Mutations at the interface of a minibinder and a Roadblock/LAMTOR2 domain

The target was a Roadblock/LAMTOR2 domain-containing protein from the bacterial candidate phyla, possibly a single domain of it, with the sequence: MTQGYEQRVKELVDNIPGALCASLTGTDGIGITFYQSGLDLDPTLADAEFATMLSASRRAAENLSLGSISEQTTATEKLTVLIKMVGTDFYLSVVMQQGAGNLGMARLLLRRASEELKNILY

The starting design was an 82-residue helical minibinder with the sequence: SFEGRKRRFKALKISLQELLRALREKGDRNLSGINYNIGNIEALIARSKKAAASRAERATFEEKERQFLALKSDVEAALAAS

The site on the target combined loop residues (T2 to G4, T27, D28, I30, G31, D89 and Y122), strand residues (G26, I32 to F34 and F90) and helical residues (Y5, E6, P43, T44, D47 and L121). The binder's first helix ran from target D89 and F90, across I32, to the target's N-terminus. On its second helix, Y36 lay against target G31, T33, F34 and P43 and hydrogen-bonded to D47, while N40, L44 and R47 lined the loop from target D28 to G31.

Every structure and every effect on binding described here was computed, not measured. Each trial mutated the best design so far, called the template, and was compared with it.

The first trial changed R to M at position 7 and L to A at position 12, both on the first helix, and predicted binding was weaker. Binder R7 had formed a salt bridge with target D89 while resting against F90, L121 and Y122. The uncharged methionine retained only F90 and Y122. Binder L12 had packed against target I32, which alanine hardly reached. Either loss could have been responsible, and the starting design remained the template.

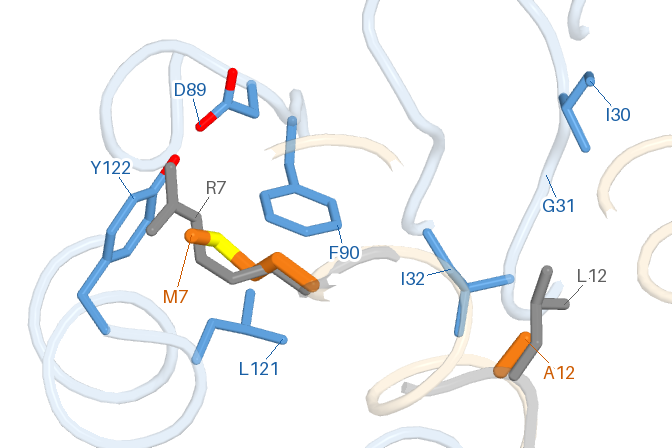
R to M at position 7 and L to A at position 12 near target I32, D89, F90, L121 and Y122, with old side chains gray, new ones orange and target residues blue. These views use one predicted model apiece and draw its polar contacts as dashes; the text goes by what most predictions agree on, which may be fewer bonds.

The second trial replaced E with L at position 18, further along the same helix. Predicted binding weakened. The glutamate had lain against target T2 and hydrogen-bonded both to it and to the backbone of G4. Leucine, whose side chain cannot form such bonds, made no lasting contact with the target.

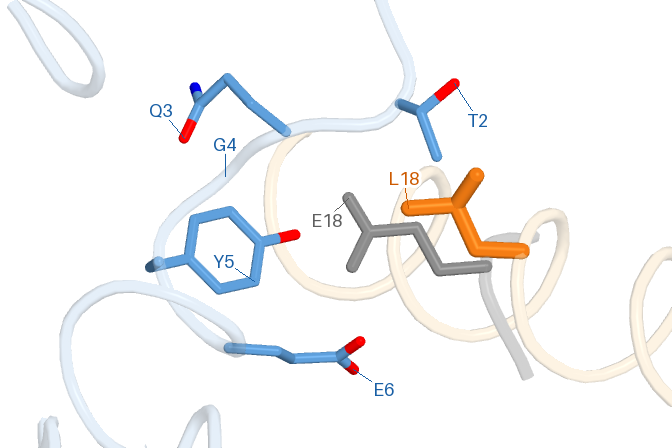
E to L at position 18, beside target residues T2 to E6.

In the third trial, E to A at position 18 also gave weaker predicted binding. Alanine likewise lost the contacts with target T2 and G4. Since a large and a small nonpolar residue both fell short, the missing polar group seemed a likelier cause than size. E18 was retained.

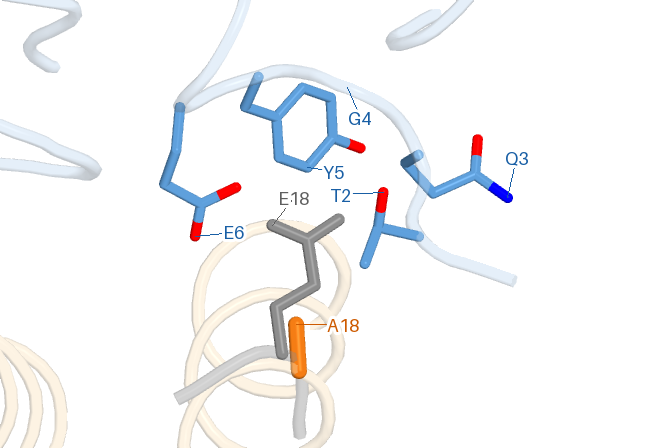
E to A at position 18, beside target residues T2 to E6.

The fourth trial, L to F at position 12, made predicted binding much weaker. Leucine had touched only target I32, whereas phenylalanine also reached I30 and G31. On the second helix, however, binder N40 stopped packing against G31 and L44 against I30. The ring may have crowded a loop that the two helices shared, at a cost that small gains by binder A11 and E18 did not repay. Leucine stayed.

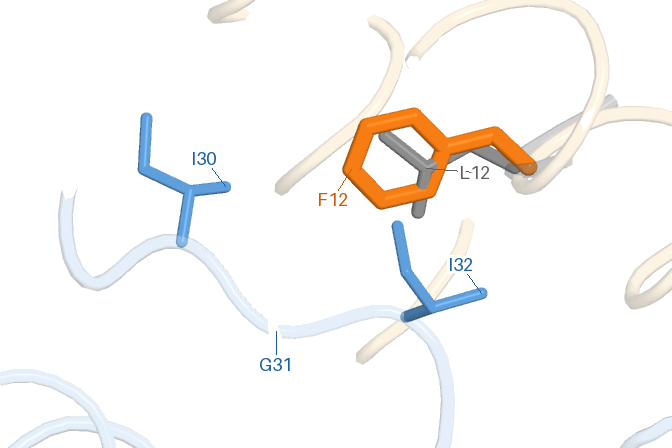
L to F at position 12, with target I30, G31 and I32.

With I to G at position 14 in the fifth trial, predicted binding was essentially unchanged. Both residues only grazed target Q3 and Y5, which suggested that this first-helix side chain contributed little. The mutation was not adopted.

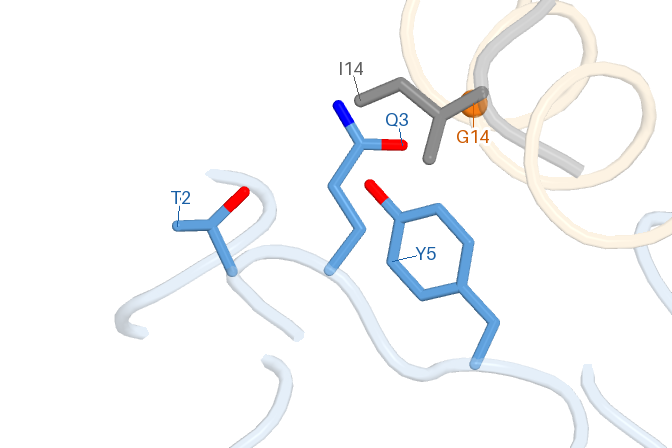
I to G at position 14, near target T2, Q3 and Y5.

The sixth trial changed S to E at position 15, and predicted binding became stronger. Serine had offered a hydrogen bond to target E6. The longer glutamate packed against G4 and Y5 and hydrogen-bonded to the backbone of Y5 and E6. Backbone NH groups at the start of a helix are often free to bind a carboxylate, and this probably outweighed the repulsion from the nearby target E6 side chain. The design carrying E15 became the template.

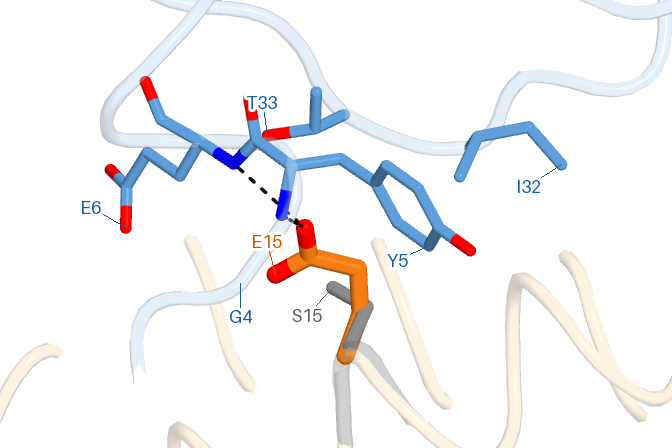
S to E at position 15, with target G4, Y5, E6, I32 and T33.

The seventh trial combined R to Q at position 7 with E to M at position 15. Predicted binding was far weaker. Glutamine contacted target L121 and bonded to its backbone, but gave up the arginine's salt bridge to D89 and its packing on F90 and Y122. Methionine still touched target Y5 but lost the glutamate's backbone hydrogen bonds. Charged contacts had thus gone from separate parts of the first helix, and their shares of the loss could not be told apart. Neither mutation was kept.

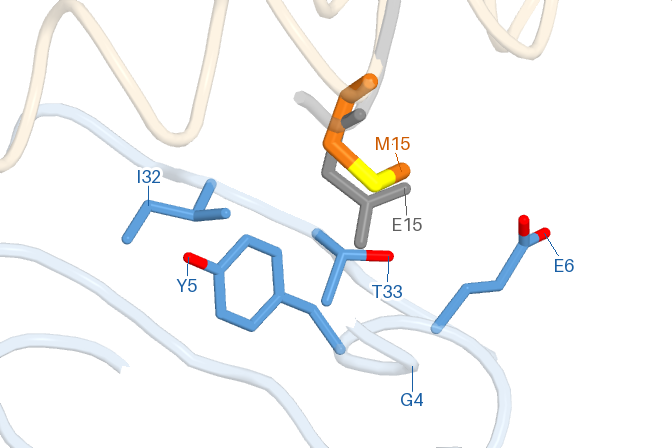
E to M at position 15, with target G4, Y5, E6, I32 and T33.

In the eighth trial, G to A at position 4 and A to R at position 43 together gave stronger predicted binding. Near the start of the first helix, alanine packed against target D89, which glycine had scarcely reached. On the second helix, arginine only brushed target I30 and T44, where alanine had brushed I30. Binder R8 also gained packing on target G26 and a hydrogen bond to T27. Alanine's greater tendency to form helix may have helped, as may extra positive charge near an acidic site, but neither mutation was tested alone. Both joined E15 in the new template.

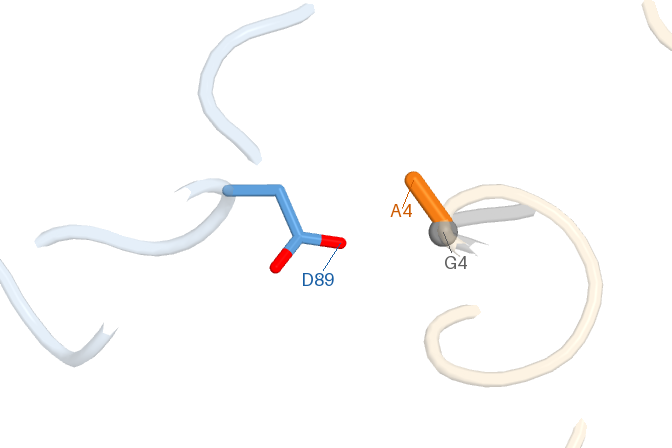
G to A at position 4, next to target D89.

The ninth trial, E to D at position 63, left predicted binding about the same. This position lay on the third helix, and neither residue made a persistent contact with the target. The template was left as it was.

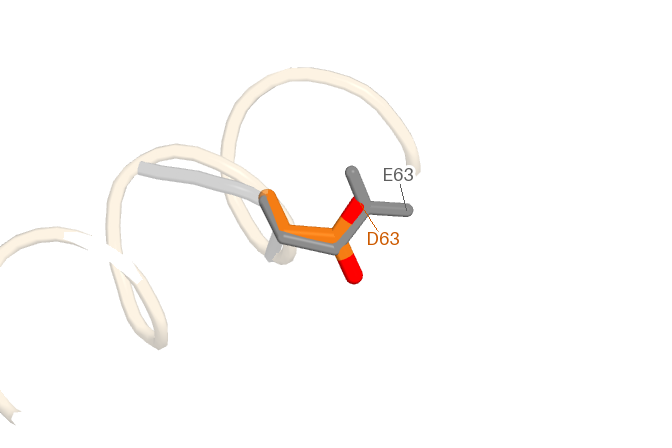
E to D at position 63, with no target residue close enough to be drawn.

Predicted binding was weaker in the tenth trial, which changed A to Y at position 4 and R to I at position 7. Tyrosine kept alanine's contact with target D89 and added Y122. Isoleucine held on to F90 and Y122 but lost L121 and the salt bridge to D89. Every replacement of binder R7 had removed that bridge and lowered predicted binding, though always alongside another mutation, so its importance remained an inference. The pair was discarded.

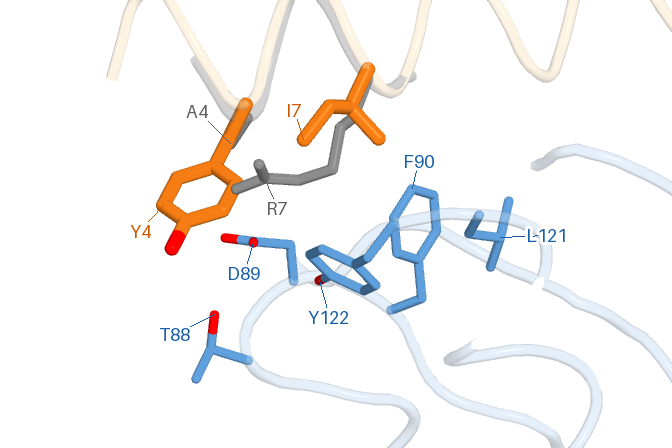
A to Y at position 4 and R to I at position 7, with target T88, D89, F90, L121 and Y122.

The eleventh trial paired E to D at position 15 with L to I at position 44, and predicted binding was much weaker. In the template, binder E15 packed on target Y5 and hydrogen-bonded to T33 and to the backbone of Y5 and E6. Aspartate, shorter by one carbon, lost all of this yet stayed close to the negative charge of E6. Isoleucine packed on target I30 as leucine had. Binder R8 also shifted from target T27 and D28 toward I30 and I32, and R47 lost a backbone hydrogen bond to D28. The loss could not be assigned to one mutation, and neither was carried forward.

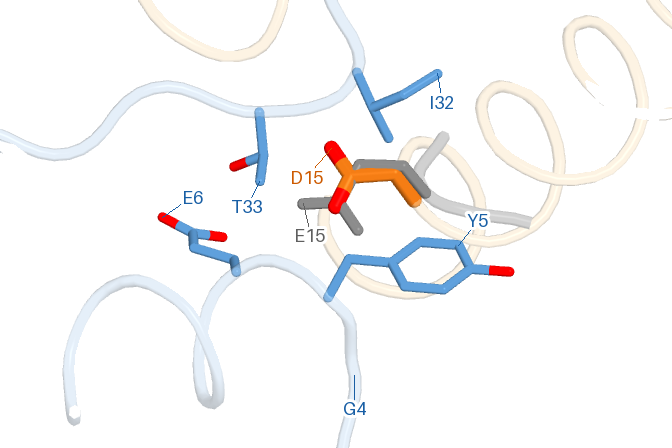
E to D at position 15, with target G4, Y5, E6, I32 and T33.

The twelfth trial introduced E to L at position 15 alone, which resulted in weaker predicted binding. Leucine packed against target Y5, E6 and I32 and removed the charge repulsion, but made none of the glutamate's hydrogen bonds. Binder I14 and E18 also lost their packing on target Y5 and G4, respectively. Nonpolar contact apparently could not substitute for polar anchoring here, and E15 was kept.

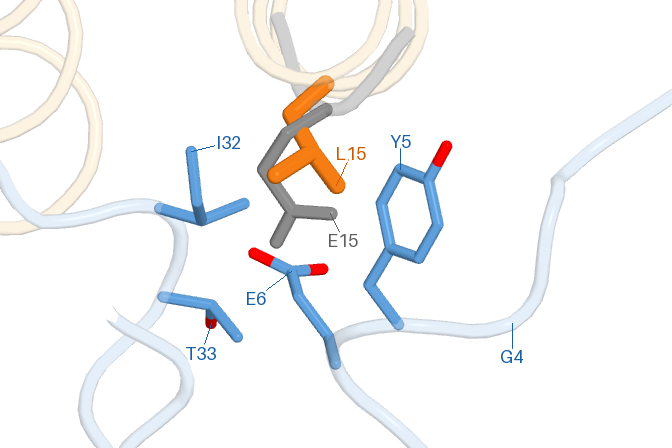
E to L at position 15, with target G4, Y5, E6, I32 and T33.

In the thirteenth trial, L to M at position 44 made no appreciable difference to predicted binding. Methionine lay against target I30 just as leucine had, suggesting that either unbranched or leucine-like packing could serve there. The template retained leucine.

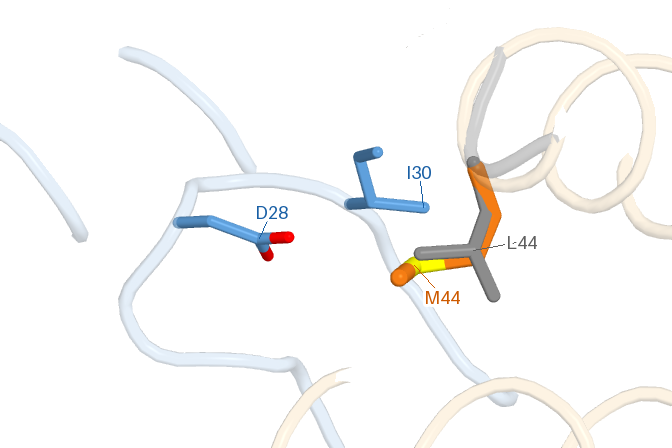
L to M at position 44, near target D28 and I30.

The fourteenth trial combined A to P at position 4 with E to D at position 15. Predicted binding came out weaker. Proline preserved the packing on target D89, although it can distort a helix. Aspartate again lost the hydrogen bonds and the Y5 contact while remaining near target E6. This recurring pattern suggested that position 15 needed glutamate's reach as well as its charge, although aspartate was never tried alone. Both mutations were dropped.

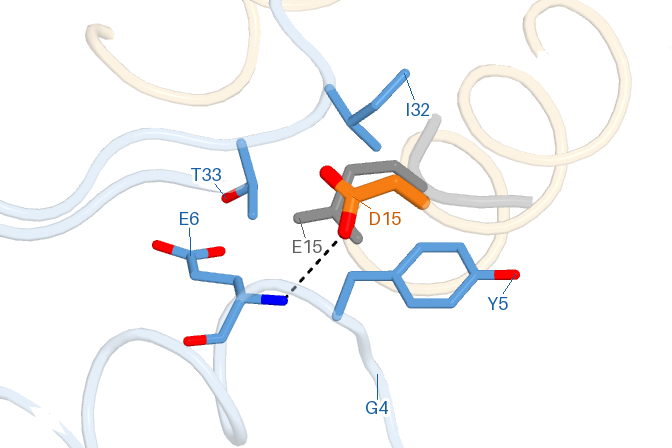
E to D at position 15, with target G4, Y5, E6, I32 and T33.

Predicted binding held steady in the fifteenth trial, L to V at position 19. Leucine, on the first helix, had only just reached target E6, and valine made no stable contact. Binder R8 lost its packing on target G26, while E15 lost both its bond to T33 and its unfavorable closeness to E6. These changes may have been minor or may have offset one another. The mutation was not adopted.

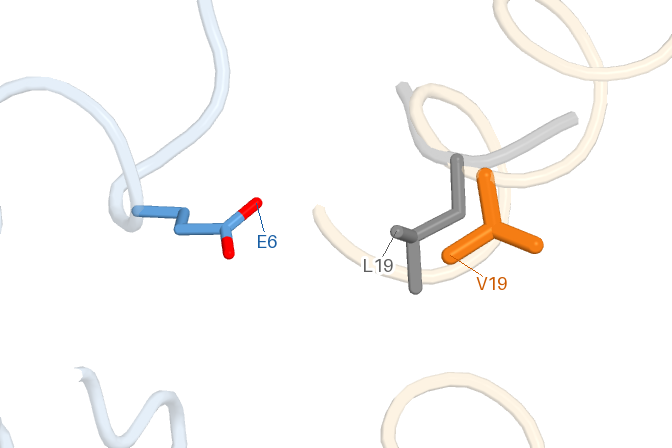
L to V at position 19, near target E6.

The sixteenth trial changed A to F at position 4 and gave weaker predicted binding. Phenylalanine packed on target D89 as alanine had, but binder R8 lost its hydrogen bond to T27. The contacts explained this only partly. A bulky ring may have been ill suited to this acidic loop, in keeping with the earlier result for the pair containing tyrosine. Alanine remained.

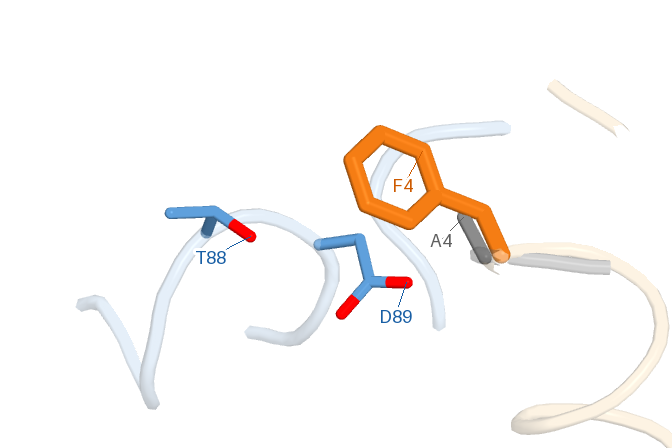
A to F at position 4, beside target T88 and D89.

In the seventeenth trial, A to S at position 4 left predicted binding much as it was. Serine kept the packing on target D89 and added a hydrogen bond to it, perhaps at the expense of bonds to water or of some helix stability. A small polar residue was tolerated but did not displace alanine.

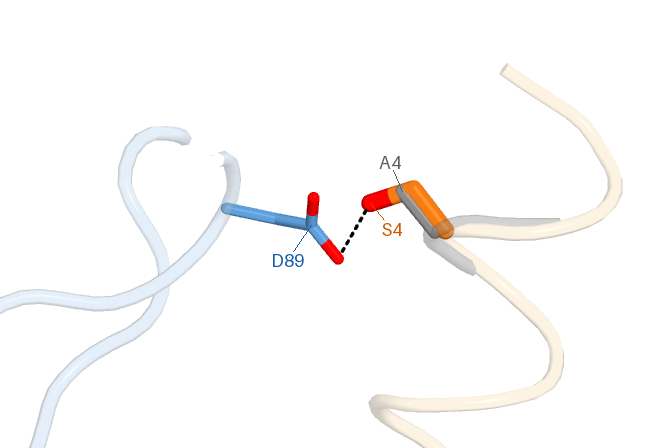
A to S at position 4, next to target D89.

The best design overall came from the eighth trial and carried G to A at position 4, S to E at position 15 and A to R at position 43. Its predicted binding was much stronger than that of the starting design, and its interface was modelled with confidence. Its sequence was: SFEARKRRFKALKIELQELLRALREKGDRNLSGINYNIGNIERLIARSKKAAASRAERATFEEKERQFLALKSDVEAALAAS

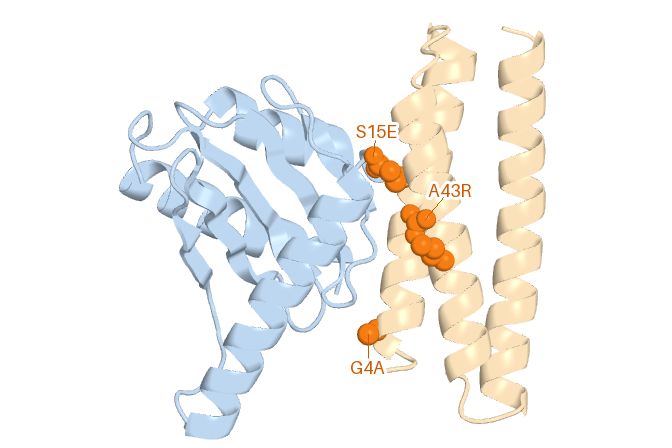
The whole final complex, with the target pale blue, the binder pale orange and the side chains that differ from the start as orange spheres.

Taken together, the predictions favored charged side chains around a modest hydrophobic center. The clearest preference was for glutamate at binder position 15, long enough to hydrogen-bond to the backbone of target Y5 and E6, over serine or leucine and probably over aspartate or methionine. Glutamate was also preferred to nonpolar residues at position 18, although in the final model it only packed on target G4. Arginine appeared to suit position 7, where it paired with target D89 and lay against F90, L121 and Y122. Leucine suited position 12, against target I32, and leucine or methionine suited position 44, against I30. Position 4 favored a small residue, alanine or serine, while R43 was supported only together with A4.

Binder R8 and R47, salt-bridged to target D28, also carried the interface, as did A11, Y36 and N40, but none was mutated. Positions 14, 19 and 63 tolerated the substitutions tried. The predictions argued against aromatic bulk at positions 4 and 12, and against trading the polar contacts of positions 15 and 18, and probably 7, for nonpolar side chains.